# Fitting a nanobody to a RelE/ParE family toxin

A surface that mixes charged and hydrophobic groups poses a chemical problem: a binder must cover the nonpolar parts without stripping water from charges that it cannot pair. The target here, a type II toxin-antitoxin system RelE/ParE family toxin from Adlercreutzia, presented such a site, with basic, acidic and nonpolar side chains spread over helices and the neighboring strand and loop residues.

Target sequence: MKYTLEFYETETGSCPVADFLISLPAKARRKATTYFEVLEEGGPNLREPYTKHLRDGLYELRCQCGQDTMRFIFFYFENRIIAATNGFREKTRKTPARELRLADERRKDYVRRYSNEA

Starting nanobody (VHH) sequence: EVQLVESGGGLVQAGGSLRLSCAASGFALSNYYMDWYRQAPGKQRVVVASIGPTGLGLYSNSVKGRFTISRDNAKNTVYLQMNSLKPEDTAVYYCAALYQEDESEGDSYYWGQGTQVTVSS

Computed backbone of the complex, before any changes:
């Protein structure tokens, strides 16, 4: 199955992940964008260390940018990959509970709105 | 030698449209991340749109929904379609190329000379 990458948009048209990416310095933006392109190409076949299953169908994309790692939470919906949260850098290996709740809320919002538009 | 040449700028009324072109010579655009930047008088140069080698496009909030970046690898050219132009879009627009690198540091970032866009009220 071929997957298509999307960035989550709020009802007002805000796109947090894309806004974060465009705000990065050019070099970091390029690296993060490359990881998203690799994710789109590999889909479920892309595994550790690039992606990690978190819980309940939420996944983390790990983008190595120099000495820092940016992390994005995404989920699958039909043939789509939906990037749900902004990049974040954390010193711990645990994904913050707030990011998980935000990603879950955005997934529910996405699924609800997609069903209404279909 | 590597060159980027922007064209398509000009004077346009608010609400109008322009299409900028960035033609590359001396290298193939297919391997490059391409950006459009703009610099308004007295301001820093800021990115407004970015496109990767596979076509993934990103836009600043100030232009999202109004501008579209695209690439034509056969013509070795990147475009910026600018619709619903506003006076605040007045700036010199620059095309920039950043070579796709692996995990290492160091790369080349090439700039064009810029094309003026002026949007009148």
């Amino acid at each position: 199955m071929k997957y298509t990458l999307e960035f989550y948009e709020t009802e007002t048209g805000s796109c947090p992940v894309a806004d974060f990416l465009i705000s990065l310095p050019a070099k970091a933006r390029r690296k993060a964008t490359t990881y998203f392109e690799v994710l789109e190409e590999g889909g479920p076949n892309l595994r550790e260390p690039y992606t990690k299953h978190l819980r309940d169908g939420l996944y983390e994309l790990r983008c190595q940018c120099g000495q820092d790692t940016m992390r994005f939470i995404f989920f699958y919906f039909e043939n789509r990959i939906i990037a749900a949260t902004n990049g974040f850098r954390e010193k711990t290996r645990k994904t913050p509970a707030r990011e998980l709740r935000l990603a879950d809320e955005r997934r529910k919002d996405y699924v609800r709105r997609y069903s209404n538009e279909a | 030698e590597v060159q980027l040449v922007e064209s398509g700028g000009g004077l346009v009324q608010a609400g109008g449209s322009l299409r900028l072109s960035c033609a590359a010579s001396g290298f193939a655009l297919s391997n490059y991340y391409m950006d459009w930047y703009r610099q308004a008088p007295g301001k820093q140069r800021v990115v407004v749109a970015s496109i990767g080698p596979t076509g993934l496009g990103l836009y600043s909030n100030s232009v999202k929904g109004r501008f579209t970046i695209s690439r034509d690898n056969a013509k070795n050219t990147v475009y910026l379609q600018m619709n619903s132009l506003k006076p605040e879009d007045t700036a010199v627009y620059y095309c920039a190329a950043l070579y796709q690198e692996d995990e290492s540091e160091g790369d080349s970032y090439y700039w064009g000379q810029g094309t003026q866009v002026t949007v009148s009220s």

All structures and effects on binding described here were computed, and only experiments could confirm them. Residues are numbered sequentially along each chain, without an antibody numbering scheme. Every mutation was in the binder, and each candidate was compared with the parent sequence, meaning the best design up to that point.

## T54K

The CDR2 mutation T54K was favored by the calculation. Threonine had hydrogen-bonded to target E37 and rested against it. Lysine still lay against E37, made a backbone hydrogen bond to it, and reached target E41 to form a salt bridge. Elsewhere, binder L56 gained a backbone hydrogen bond to E37, binder Y33 lost its bond to that glutamate, and binder K64 met target C15.

A longer, positive side chain plausibly suited this acidic patch, although this comparison could not separate length from charge. T54K entered the parent sequence.

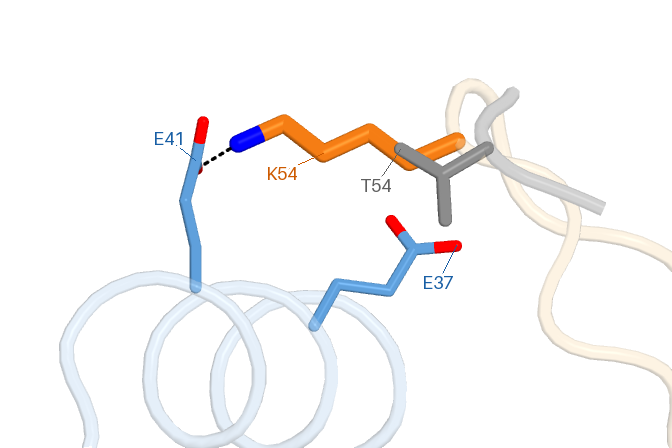
T54K beside target E37 and E41, with the old side chain in gray, the new one in orange and target residues in blue. The close-ups each come from a single predicted structure, whose polar contacts are dashed; the discussion ignores those that don't recur across predictions.

## S104D/Y109L

Changing CDR3 by S104D/Y109L left the prediction about where it was. Binder S104 had made a backbone hydrogen bond to target K27, and binder Y109 had leaned on target A26. Neither replacement held a lasting contact, which suggested that the original interactions were dispensable. The parent sequence was kept.

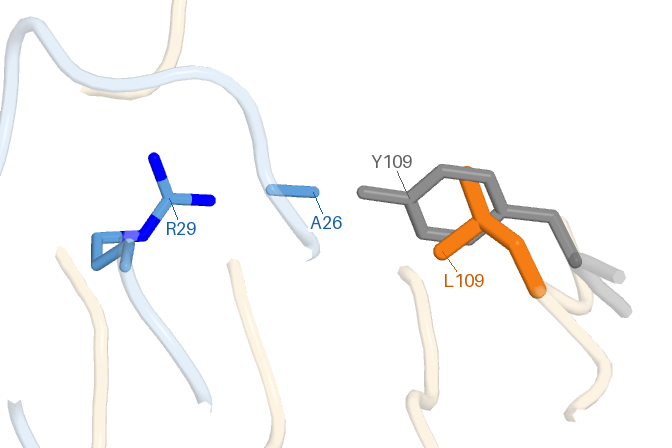
Y109L with target A26 and R29.

## K54E

The calculation strongly disfavored K54E, and the lysine stayed. No reliable bound arrangement emerged, so the new contacts could not be described. Because binder K54 had sat against target E37 and paired with target E41, the likely cause was repulsion from bringing another carboxylate to that patch.

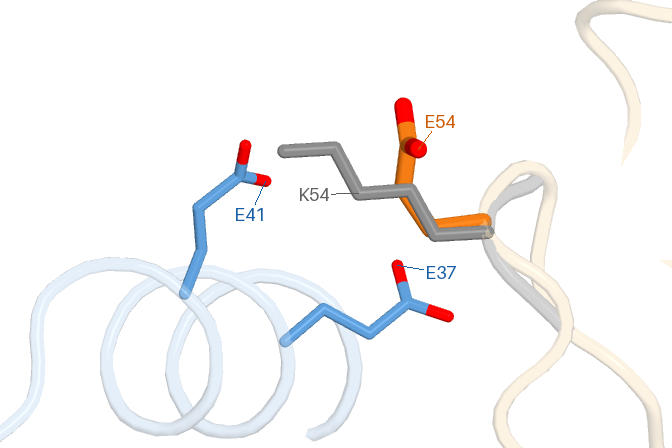
K54E with target E37 and E41.

## G52K

G52K, in CDR2, was heavily disfavored and was dropped. Binder G52 had only grazed target T33 and E37, and the lysine variant could not be placed with confidence. Glycine has only a hydrogen for a side chain and permits unusual backbone angles, so its value may have lain in leaving room or shaping the loop.

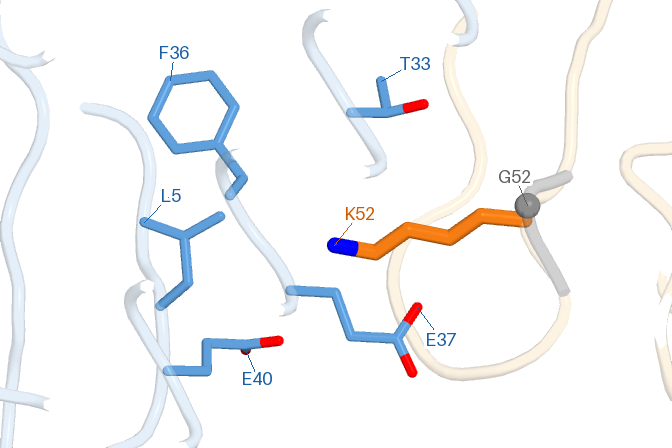
G52K with target L5, T33, F36, E37 and E40.

## S50R/E105D

The pair S50R/E105D was also strongly disfavored, leaving the parent sequence unchanged. Binder S50 had made glancing contact with target I22 and R29, as had binder E105 with target K27. The candidate gave no dependable model of the complex. A bulky cation near R29 could have caused both crowding and repulsion, but neither mutation was tested alone.

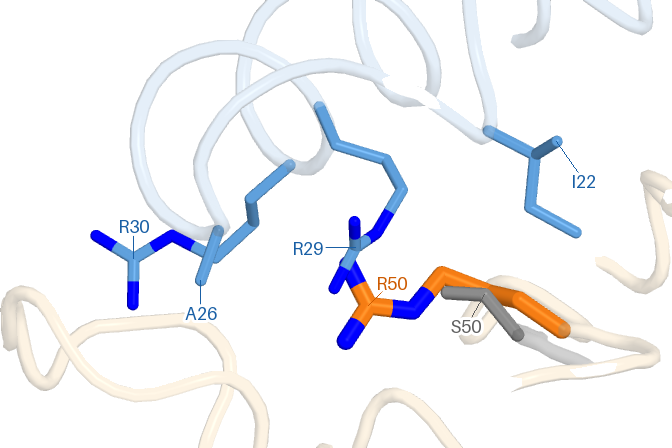
S50R with target I22, A26, R29 and R30.

## G52R

G52R was disfavored by a wide margin and set aside. Where glycine had brushed target T33 and E37, arginine left the binding geometry unresolved. Both long, basic replacements had now fared badly despite the nearby glutamate, suggesting that space or backbone shape mattered more here than charge pairing.

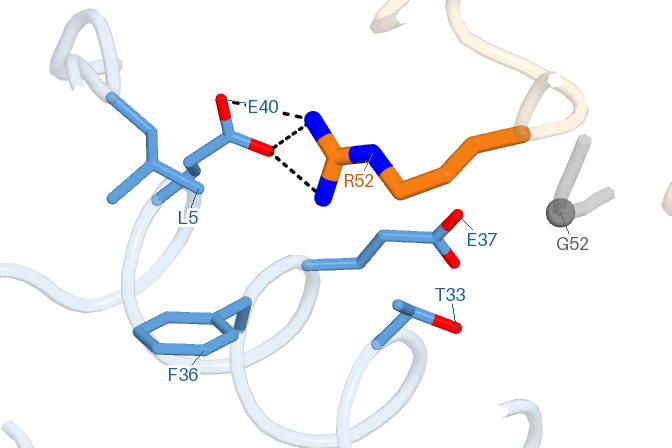
G52R with target L5, T33, F36, E37 and E40.

## L56Y

The calculation sharply disfavored L56Y in CDR2, so leucine was retained. Binder L56 had nestled among target L5, F7, T33 and E37, with a backbone hydrogen bond to E37. No trustworthy complex was obtained with tyrosine. Its larger, rigid ring and polar hydroxyl may have fitted poorly into a partly hydrophobic space that accommodated leucine.

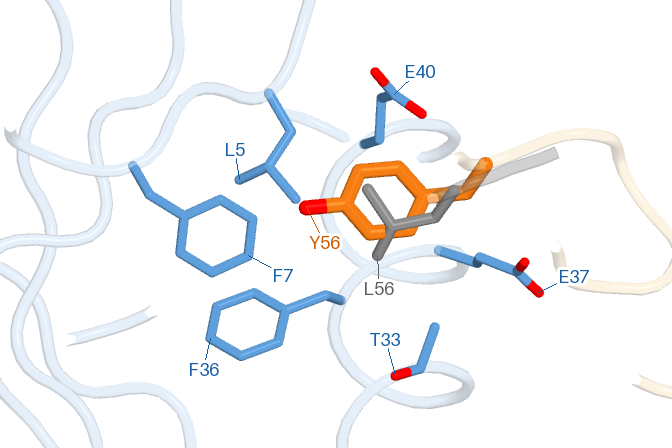
L56Y with target L5, F7, T33, F36, E37 and E40.

## Y33F/K54L

Y33F/K54L was neither favored nor disfavored, and was not carried forward. In CDR1, binder F33 kept the ring's contacts with target R30 and T33 but, lacking a hydroxyl, lost the hydrogen bond to target T34. Binder L54 preserved the packing and backbone bond with target E37 while giving up the salt bridge to target E41.

Unless the mutations offset each other, that bridge was not essential. Lysine's advantage over threonine may therefore have come partly from its longer hydrocarbon chain.

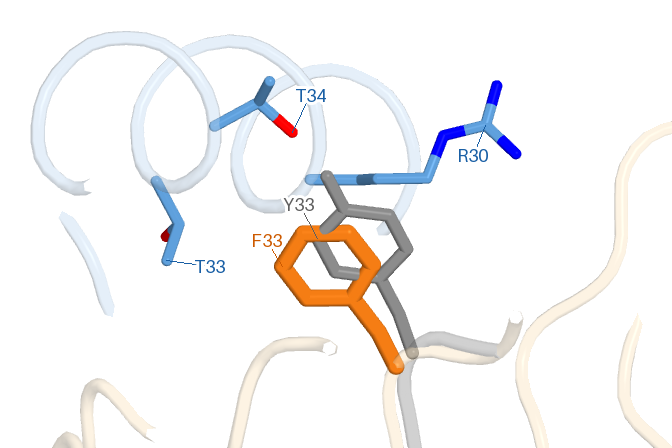
Y33F with target R30, T33 and T34.

## S30R

With S30R in CDR1, the calculation showed no clear preference, and the parent sequence stood. Neither serine nor arginine engaged the target steadily, although binder Y33 gained a hydrogen bond to the backbone of target T34. The added charge probably remained in solvent.

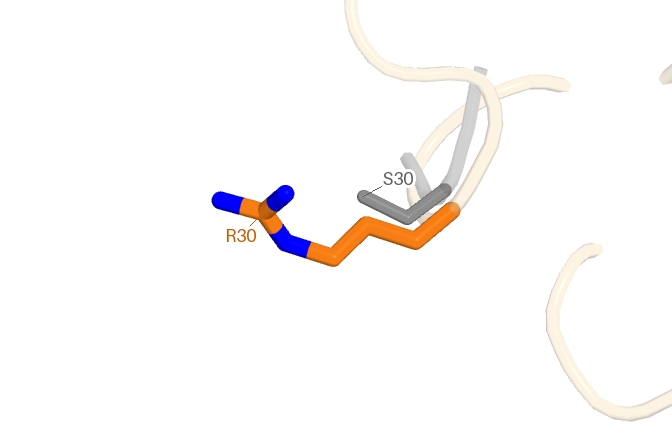
S30R, with no target residue close enough to be drawn.

## D107A

D107A made little computed difference and was not adopted. In the parent sequence, this CDR3 aspartate only skimmed target A26 and K27, and alanine skimmed just A26. Binder L58 gained contact with target I22, while binder L98 lost contact with A26. Such a loosely engaged carboxylate apparently contributed little, even beside a lysine.

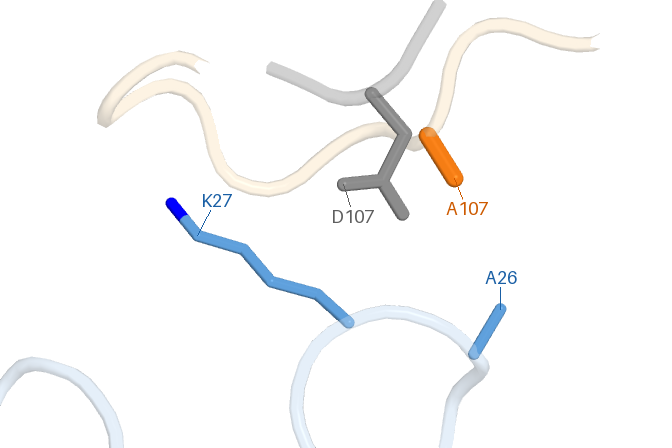
D107A with target A26 and K27.

## Q100E

The CDR3 candidate Q100E came out level with the parent sequence, which was kept. Glutamine's backbone hydrogen bond to target R30 gave way to packing and a salt bridge with the same arginine, and binder Y33 gained a bond to the backbone of target T34. Pairing charges requires partly removing their water, a cost that may have cancelled the attraction.

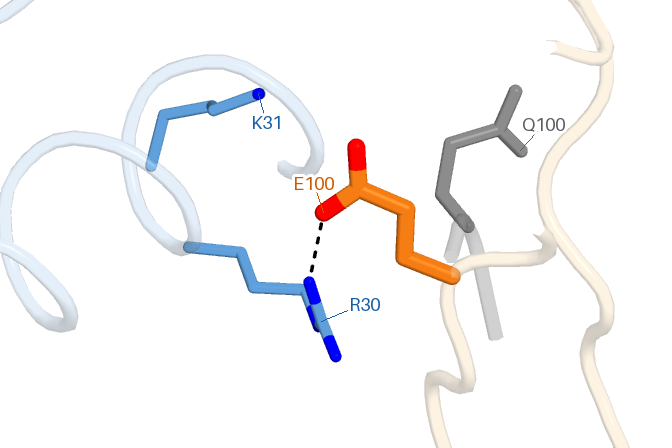
Q100E with target R30 and K31.

## P53V

P53V, in CDR2, was strongly favored by the calculation. Proline had scarcely reached target E37, whereas valine made a backbone hydrogen bond to it. Farther away, binder Y37 gained a hydrogen bond to target R29, binder D102 formed a salt bridge with target K27, and binder L98 shifted from target A26 to K27.

Proline lacks a backbone NH and restricts the shape of a loop. Replacing it probably supplied a donor for E37, with valine compact enough to let that donor line up. P53V joined T54K in the parent sequence.

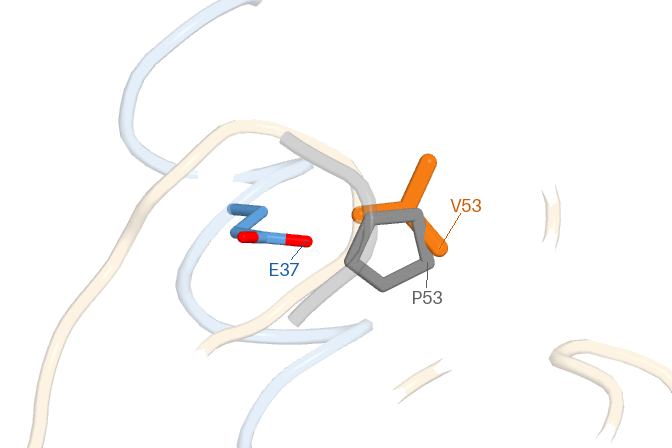
P53V with target E37.

## S108Y

The calculation was indifferent to S108Y in CDR3, and serine remained. Binder S108 had hydrogen-bonded to target K27, while tyrosine found no steady partner. Binder Y37 also lost its bond to target R29, and binder K54 and L98 no longer packed against target E41 and K27, respectively. These losses did not explain the unchanged outcome.

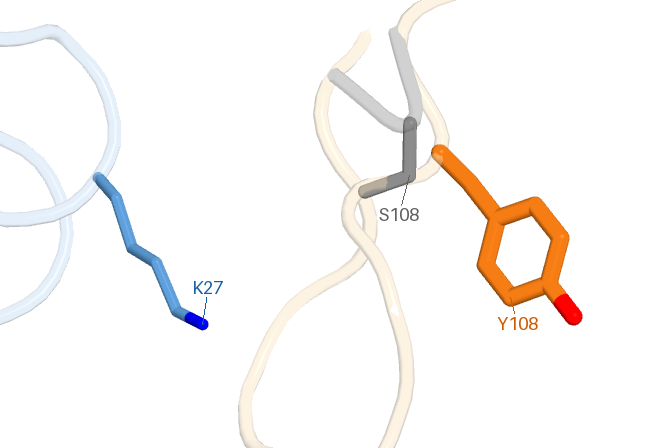
S108Y with target K27.

## V53W

V53W was disfavored, so valine stayed. Tryptophan made only slight contact with target E37 and lacked valine's backbone bond. Binder K54 lost its packing against target E41, binder D102 lost its salt bridge to target K27, and a backbone bond to target R30 passed from binder Q100 to Y99. Tryptophan has a backbone NH too, so its bulk presumably kept the loop from presenting that group well.

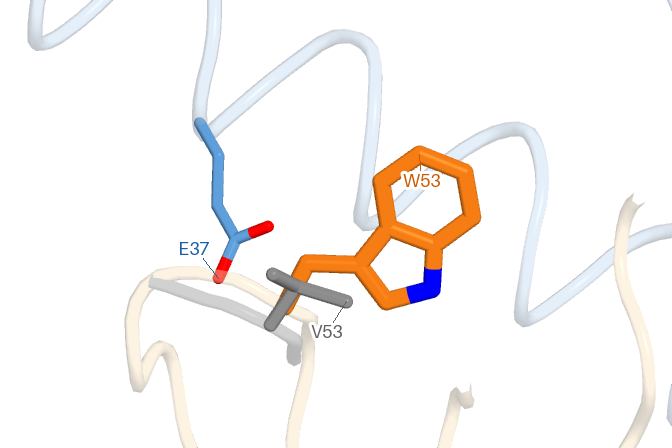
V53W with target E37.

## A28S/Y33F

Combining two CDR1 mutations as A28S/Y33F produced no appreciable change, and the pair was not kept. Binder position 28 had no persistent target contact with either side chain. Binder F33 lay against target R29, R30 and T33 as tyrosine had, losing only the hydrogen bond to R29. The ring again seemed to matter more than its hydroxyl.

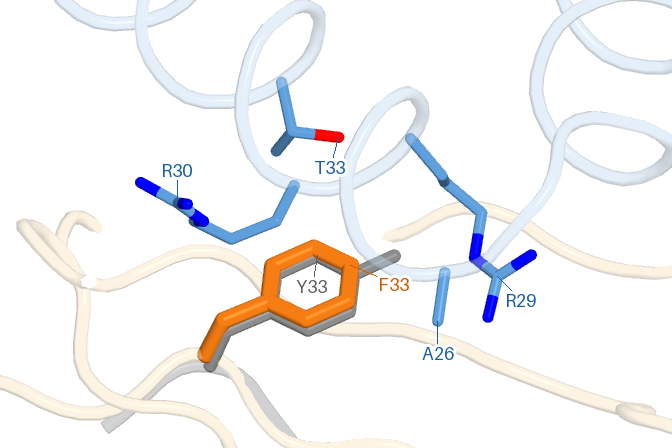
Y33F with target A26, R29, R30 and T33.

## G106A

G106A was roughly neutral in the calculation and was left behind. This CDR3 glycine had made a backbone hydrogen bond to target K27, whereas alanine had no stable contact. Binder D102 and S104 also lost their salt bridge and hydrogen bond, respectively, to K27. Water may have readily replaced these partners around the flexible lysine.

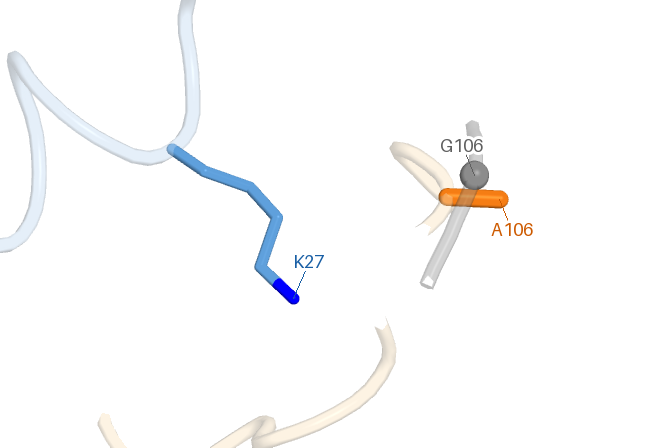
G106A with target K27.

## L98I

No clear gain or loss followed L98I in CDR3, and the parent sequence held. Leucine had rested against target K27 and R30, but isoleucine, which branches closer to the backbone, only grazed R30. Polar links from binder D102, S104 and G106 to K27 also disappeared, further suggesting that this network carried little weight.

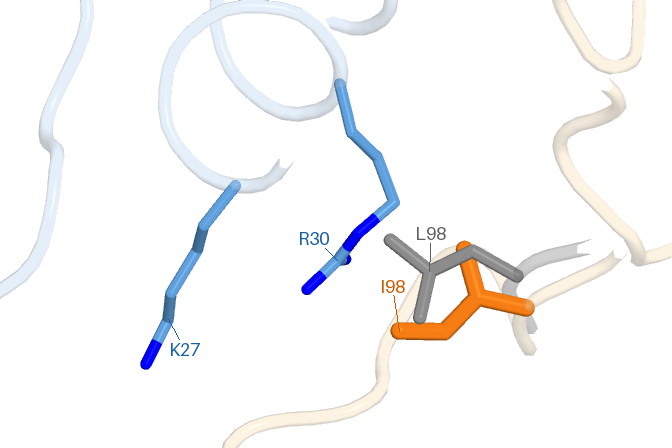
L98I with target K27 and R30.

## Y33F/Y59I

The calculation favored Y33F/Y59I. Binder F33 retained its packing against target R29, R30 and T33 without the hydrogen bond to R29. In CDR2, binder Y59 had lightly touched target I22, and isoleucine lightly touched both A18 and I22. Binder L56 gained contact with target F36, and binder framework residue N61 settled against target S14 and bonded to the backbone of target C15. Binder Y37 lost its bond to R29.

The benefit may have come from a small adjustment in how the nanobody sat. Y33F had appeared in neutral pairs, which hinted at a role for Y59I, but neither was isolated and the credit belonged to the combination. Both entered the parent sequence.

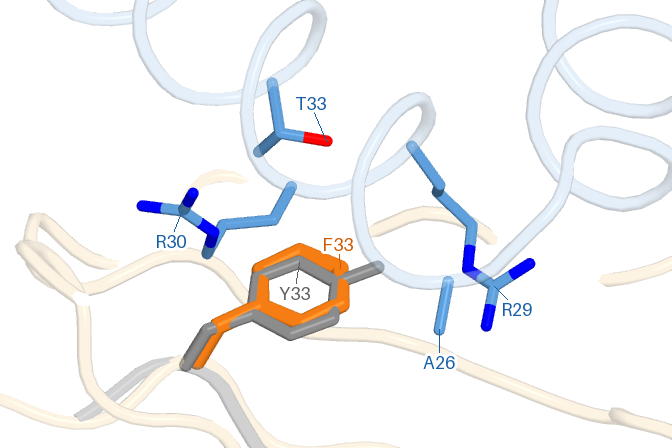
Y33F with target A26, R29, R30 and T33.

## K54L/G106D

K54L/G106D was about as well favored as the parent sequence and did not replace it. Binder L54 again kept the packing and backbone bond at target E37 without a salt bridge to target E41. Binder D106 preserved glycine's backbone bond to target K27 but formed no salt bridge, and binder D102 lost a backbone bond to target R30. The result again suggested that positive charge was optional at binder position 54.

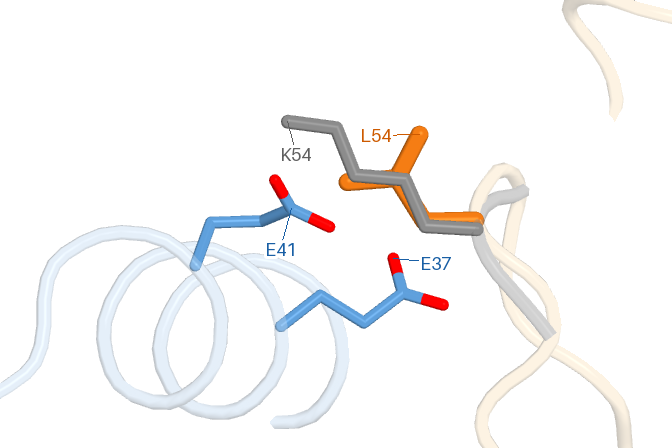
K54L with target E37 and E41.

## The resulting design and what this target wanted

The best design overall carried Y33F/P53V/T54K/Y59I. The calculation strongly favored it over the starting nanobody and modelled its interface with confidence.

Final sequence: EVQLVESGGGLVQAGGSLRLSCAASGFALSNYFMDWYRQAPGKQRVVVASIGVKGLGLISNSVKGRFTISRDNAKNTVYLQMNSLKPEDTAVYYCAALYQEDESEGDSYYWGQGTQVTVSS

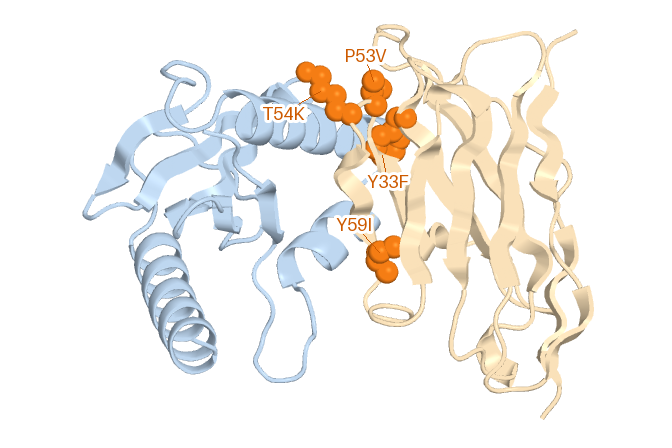
The whole final complex, with the target in pale blue, the binder in pale orange and side chains that differ from the start as orange spheres.

The predictions favored, above all, a CDR2 fitted closely around target E37, with binder residues 53 through 56 making backbone hydrogen bonds to it. The preferred binder residues were glycine at 52, valine over proline or tryptophan at 53, and leucine at 56, against target L5, F7, T33 and F36. Binder position 54 suited lysine and, in paired mutations, tolerated leucine, consistent with a need for a side chain that could cover E37 without repelling it.

Around this center, the modelled interface used an aromatic ring at binder position 33 against target R29, R30 and T33, with phenylalanine favored in combination with binder I59. Binder V47 and L58 covered target I22, binder D35 paired with target R29, and binder N61 and K64 reached the target loop around C15, although these five positions were never varied. CDR3 met the basic stretch of target K27, R30 and K31, where adding or removing polar contacts made little predicted difference.

The predictions argued against long basic residues at binder position 52, tryptophan at 53, negative charge at 54, tyrosine at 56 and the S50R/E105D pair. They favored a CDR2 whose backbone could reach target E37, with side chains sized to the space around it.